Point mutations in a nanobody against a CENP-V/GFA domain-containing protein

A loop arginine, met by both aromatic and acidic binder side chains, was the most distinctive residue of the site on this CENP-V/GFA domain-containing protein from Rhodobacterales. All structures and outcomes were computed, and none was checked by experiment.

Target sequence: MTQKYSGGCKCGNISYTVNGEVQWKVSCHCNWCQTSSGAAFRTFVLFNESDLEISGDTLKSYEDNGTEHGRPMINQFCSECGTQLGIKVPSMDARHIALGTLDQRKEIEIKDNIWWQESLDFVSFPSNSDVYKTGFWNGTGERILKP

Starting nanobody sequence: DVQLVESGGGLVQAGGSLRVSCAASGRITDDNLMGWFRQAPGKEREFVAAIDLKHEITYYADSVKGRFTISRDSAKNTVYLQMNSLKPEDTAVYYCAATSEYDMWGFDDEDIYDYWGQGTQVTVSS

Structure prediction before any mutation:
């Protein structure tokens, strides 16, 4: 078993394969994730860069240097269909893949929610989820529920 | 209480390799972030690398990316820093640090690290 995951954009011009395990799976509710996606929050599956192969000539990048946390965030998307593939963070040796582009997305259970302090009022989560006020989290950290 | 003990420092010629390790004792769990900082004489302490123990997501300063590799022993509370293609400017005291609570964007901010080791000297001769 050499290839465990795969995915791509809506039009099929971009495709990727992953030969490795999921490192982290998380929903982020920060203002940046809301605005940059146009959605209520973004959900990612993180893979090690070395396990991920992306192909296709329509992959475009937008580097946003004006983020609230002060780090450049690189949004990657398909220039033909607009599908957001994920985020690249220059100092991380991991790739944030948008859950909706993953062929195996129905096998993924998301339990971690970060930046809840900026979440929209209508958003809720399963009762066994871990919810964090900011990008701060741990297995023993404070669990914060949105009223 | 957490104690961190570095080892493996030493003298190495430029272009060479060296591996330092950090053993943690006390209340360290897979929920911790552990990292390496370094301080050259007369300079401020700077971030080198960090690893999220639960997810094994790794972070690197631009100056070491591609040359240094942080890893952990999954059976132990020990992290390693493999330093390849060493340069004289890598000469510094290398400090291990840990915290159980972290902002994923704050991994290079030394103020979030609650525990620190005594440091191990790495000297790269030209």

Residues were numbered sequentially along each chain, without an antibody scheme. In the starting model the target arginine, R71, lay against CDR3 residues W105 and F107 and formed a salt bridge with D108. CDR2 and the adjoining framework ran along the target loop from P90 to D93, while binder H55 and Y102 reached target W24 and W137, respectively. Each mutant was compared with the baseline, the best design up to that point.

D103L, in CDR3, was predicted to be very harmful. The aspartate had only grazed target F136, yet the leucine mutant could not be placed reliably on the target. So slight a contact did not explain the loss, although the aspartate may have helped shape the loop.

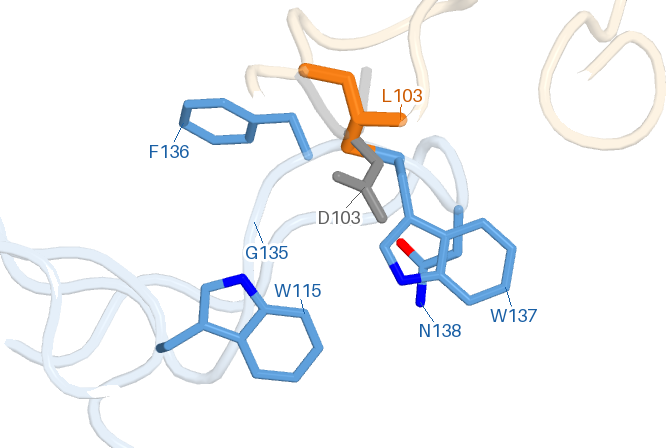
D103L near target F136 and W137, with the old side chain in gray, the new one in orange and target residues in blue. Dashes in these pictures mark polar contacts in a single prediction; only those that persist from model to model count as bonds in the text.

G106S, also in CDR3, was expected to enhance affinity. The glycine had made no consistent contact, and the serine only brushed target R71. Since serine permits fewer backbone conformations than glycine, it may have steadied the turn between binder W105 and F107. This mutant became the baseline.

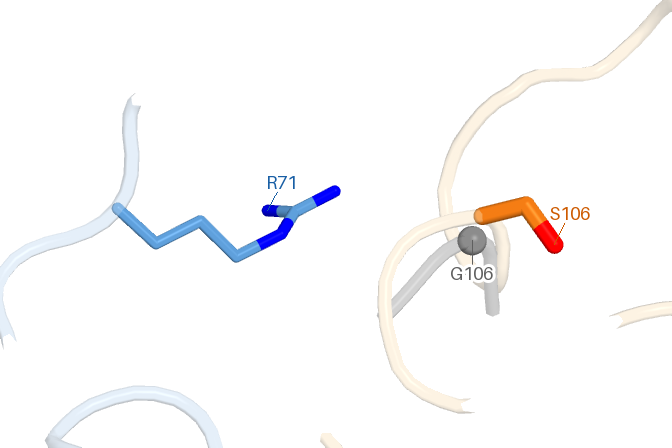
G106S beside target R71.

With H55R in CDR2, predicted affinity stayed about level. The histidine had hydrogen-bonded to target W24 and rested against W24 and W137, whereas the arginine retained only the packing on W24. Its flat guanidinium group can lie against an aromatic ring, which perhaps offset the losses. The baseline kept histidine.

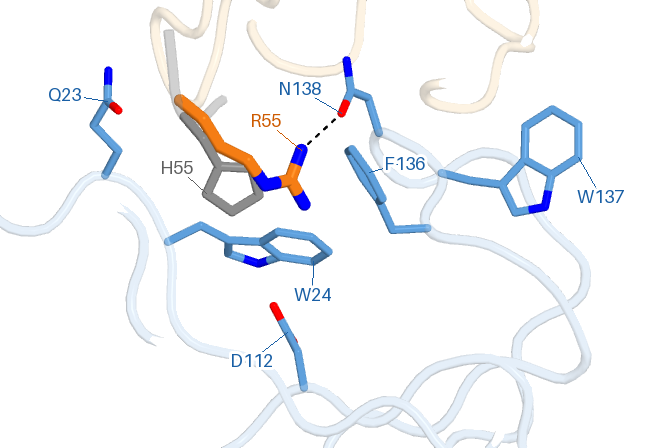
H55R with target W24, F136 and W137.

E101D was predicted to be harmless but was not adopted. The CDR3 glutamate had lightly touched target N138, and the shorter aspartate skimmed W137, N138 and G139. The charge was preserved, and neither side chain engaged the target firmly.

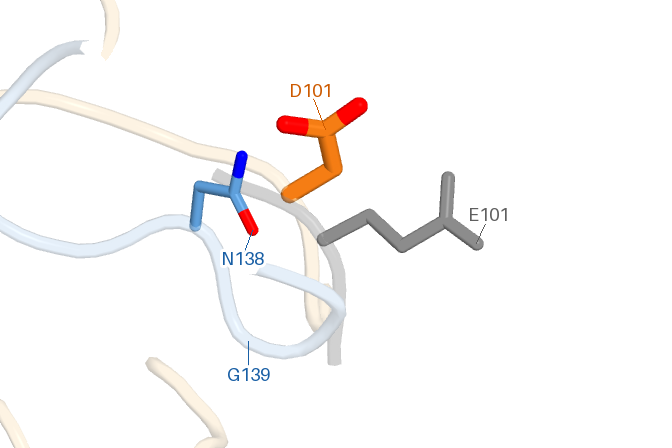
E101D next to target N138 and G139.

K54R, in CDR2, left predicted affinity essentially unchanged. The lysine had made marginal contact with target W137, while the arginine came close to target R143. This approach of like charges offered no evident benefit, and lysine was retained.

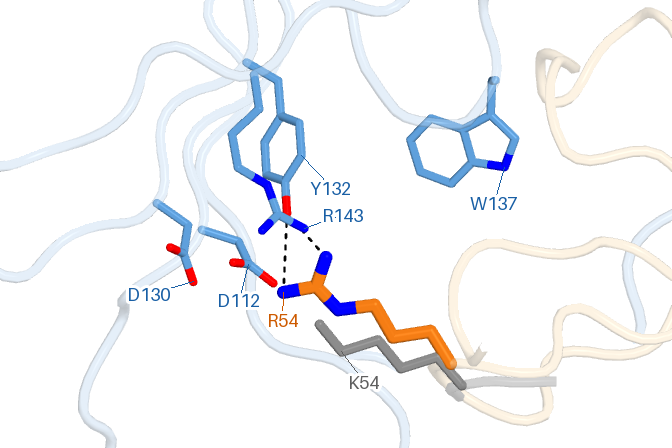
K54R near target W137 and R143.

W105Y was expected to have little effect on affinity. The CDR3 tryptophan had covered target H69, R71, M73 and V89, with its backbone hydrogen-bonded to R71. Tyrosine kept that bond, lay against M73, V89 and M92, and hydrogen-bonded to target H96. Elsewhere, the binder gained contacts with target S91, D93 and A94 but lost some with Q23, W24 and W137. A smaller aromatic ring thus seemed an adequate substitute, though tryptophan stayed.

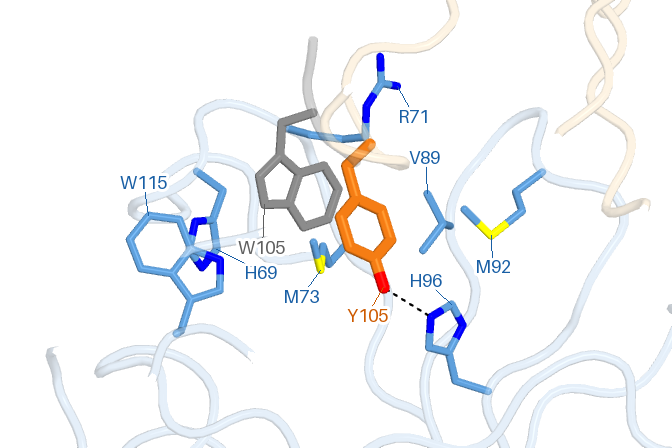
W105Y among target H69, R71, M73, V89, M92 and H96.

Predicted affinity fell with W105G. The backbone bond to target R71 survived, but all the ring's packing disappeared, and binder I57 lost contact with target Q23 and M92. New contacts from binder K65 to target M92 and from binder M104 to target F136 apparently could not replace it, and the mutation was dropped.

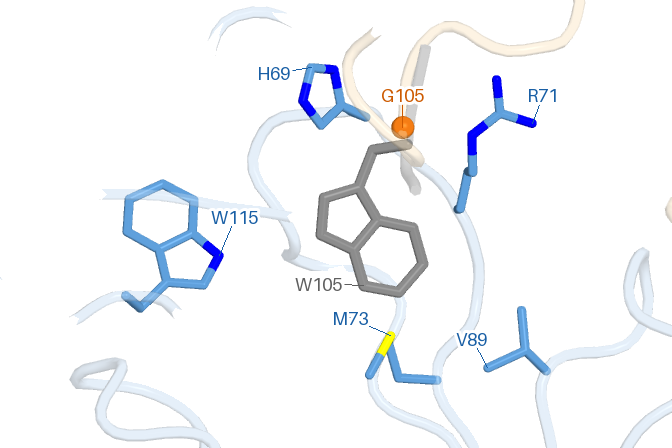
W105G with target H69, R71, M73 and V89.

T58G, in CDR2, was predicted to be helpful. The threonine had paired with target D93 through a backbone-to-backbone hydrogen bond. Glycine preserved this and also bonded through its backbone to the D93 side chain. Binder I57 shifted from target M92 to A94, and binder K65 gained a hydrogen bond to the M92 backbone. Removing the branched side chain may have let the chains settle closer together. The new baseline carried G106S and T58G.

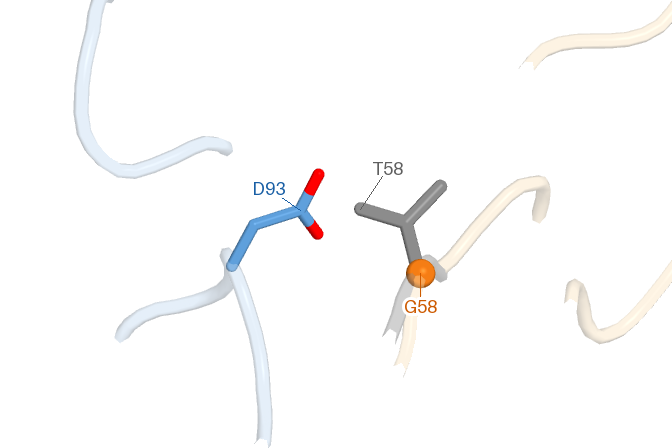
T58G alongside target D93.

For I57L, in CDR2, predicted affinity held steady. Isoleucine had sat against target Q23, W24 and A94, and leucine exchanged A94 for L46 and M92, while binder G58 lost its bond to the D93 side chain. This largely hydrophobic patch appeared to accept either shape, and isoleucine remained.

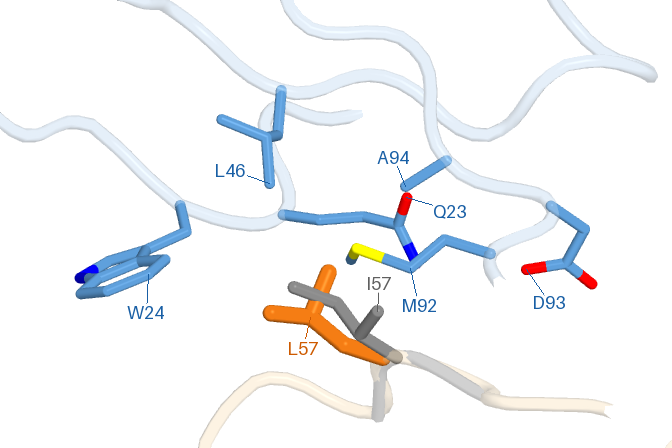
I57L with target Q23, W24, L46, M92 and A94.

I57S was expected to reduce affinity sharply. With serine replacing the isoleucine that had met target Q23, W24 and A94, no dependable binding arrangement emerged, and the mutant was rejected. Given the tolerance of leucine, the position probably needed nonpolar bulk that a small hydroxyl side chain could not supply.

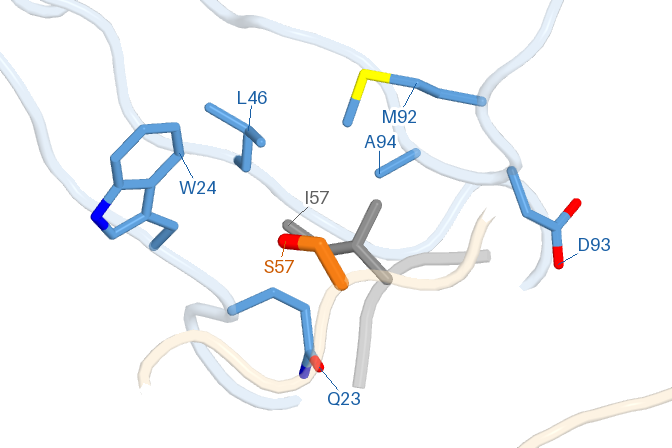
I57S near target Q23, W24 and A94.

Predicted affinity fell steeply with D103R, which was not kept. The aspartate had been in faint contact with target G135 and F136. Arginine lay against F136, and binder G58 lost its bond to the target D93 side chain, but these changes hardly accounted for the drop. Together with D103L, the result suggested that the aspartate's small size or negative charge mattered.

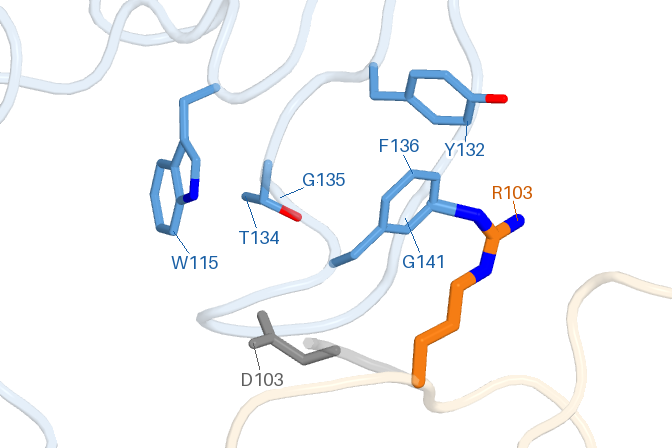
D103R beside target G135 and F136.

S100E, in CDR3, was predicted to be harmless. The serine had scarcely reached target N138, and the glutamate formed a hydrogen bond to it through the backbone. The added carboxylate found no evident partner, and the baseline was left as it was.

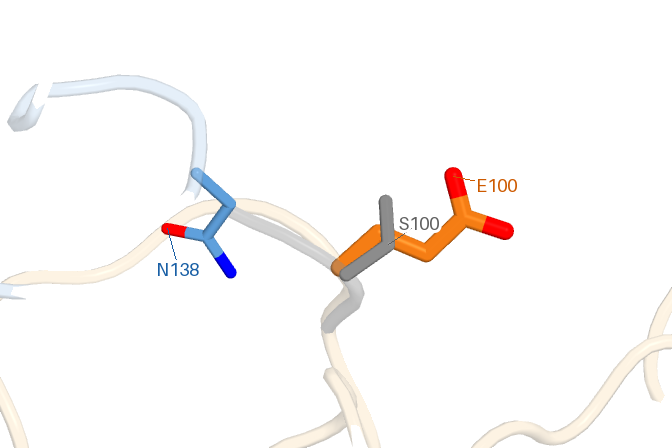
S100E next to target N138.

W105R was expected to reduce affinity. The arginine kept the backbone bond to target R71 but traded packing on H69, R71 and M73 for target W115, and binder Y102 lost its packing on target W137. A flexible cation so near R71 probably suited this surface less well than an aromatic ring, and tryptophan was retained.

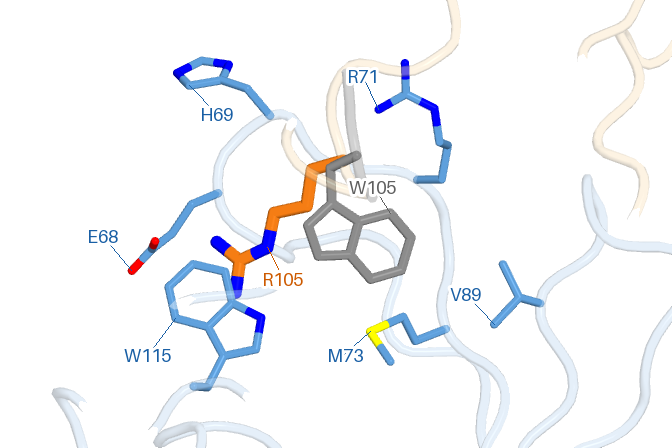
W105R among target H69, R71, M73 and W115.

Y102F, in CDR3, made no appreciable difference to predicted affinity. The tyrosine had both hydrogen-bonded to target W137 and leaned against it. Phenylalanine lost the bond but contacted W137 and N138, suggesting that the hydroxyl was dispensable. The mutation was not carried forward.

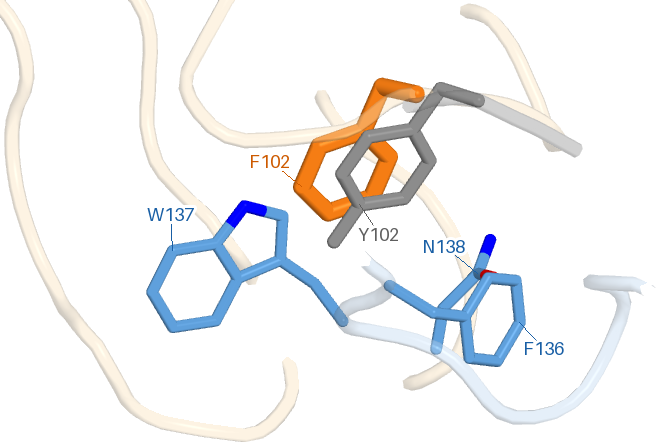
Y102F with target W137 and N138.

When H55R was made on the baseline containing T58G, predicted affinity rose. Here the histidine had packed against and hydrogen-bonded to target W24 alone, while the arginine spanned W24 and F136. Its earlier neutral result had come without F136 contact, so T58G may have repositioned CDR2 enough for the long side chain to reach both rings. H55R joined the baseline.

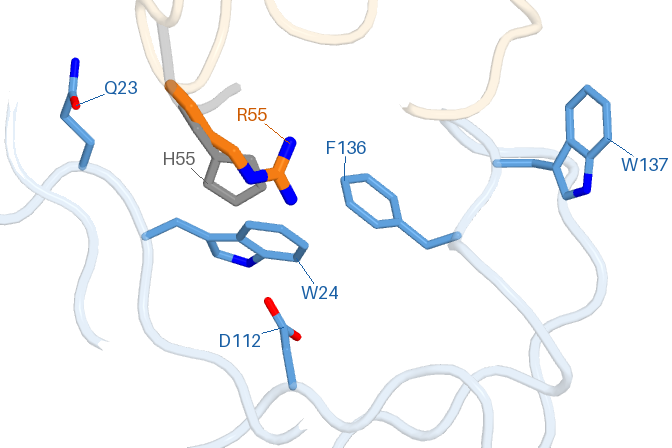
H55R with target W24 and F136.

F107K, in CDR3, was predicted to be severely harmful and was discarded. The phenylalanine had lain against target R71 and S91, and the lysine mutant yielded no trustworthy model of the complex. The likely cause was that a ring suited to stacking with arginine had been replaced by a charge that repels it.

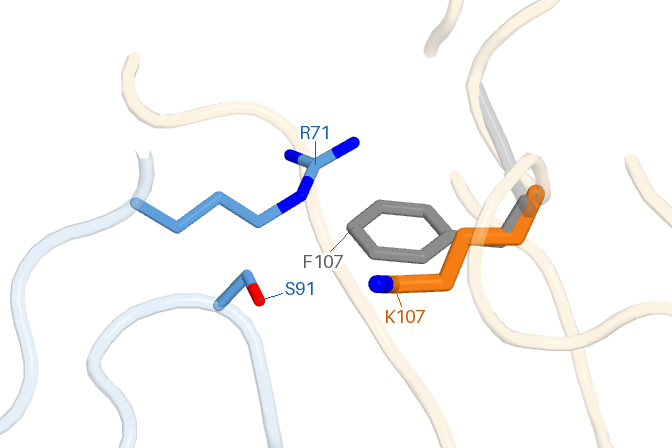
F107K laid onto the baseline's pose, beside target R71 and S91.

The best design combined G106S, T58G and H55R. Its predicted affinity was far above that of the starting nanobody, although the modelled interface was only moderately confident.

Final nanobody sequence: DVQLVESGGGLVQAGGSLRVSCAASGRITDDNLMGWFRQAPGKEREFVAAIDLKREIGYYADSVKGRFTISRDSAKNTVYLQMNSLKPEDTAVYYCAATSEYDMWSFDDEDIYDYWGQGTQVTVSS

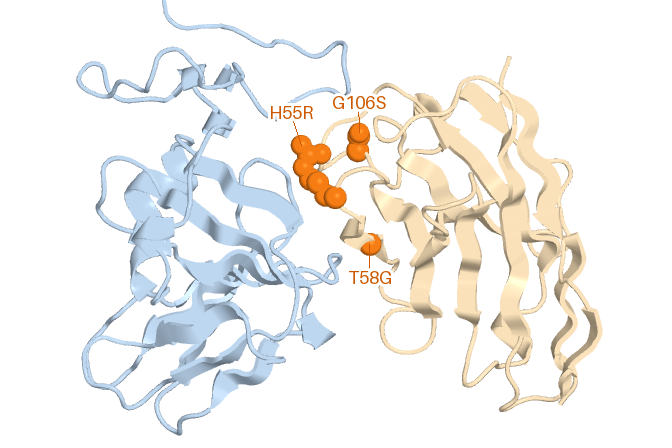
The final complex, with the target in pale blue, the binder in pale orange and the side chains changed from the start as orange spheres.

Overall, the predictions favored aromatic side chains around target R71: tryptophan or tyrosine at binder position 105 and phenylalanine at 107, with serine between them. The salt bridge from binder D108 persisted but was never tested. Along target P90 to A94, they favored backbone hydrogen bonding from binder positions 58 and 60, with glycine at 58 and isoleucine or leucine at 57. Arginine at binder position 55 suited target W24 and F136 once that glycine was present, and either tyrosine or phenylalanine served at 102, near target W137 and N138. The changes to avoid, on these predictions, were positive charge at binder position 105 or 107, loss of bulk at 57 or 105, and replacement of binder D103 by leucine or arginine.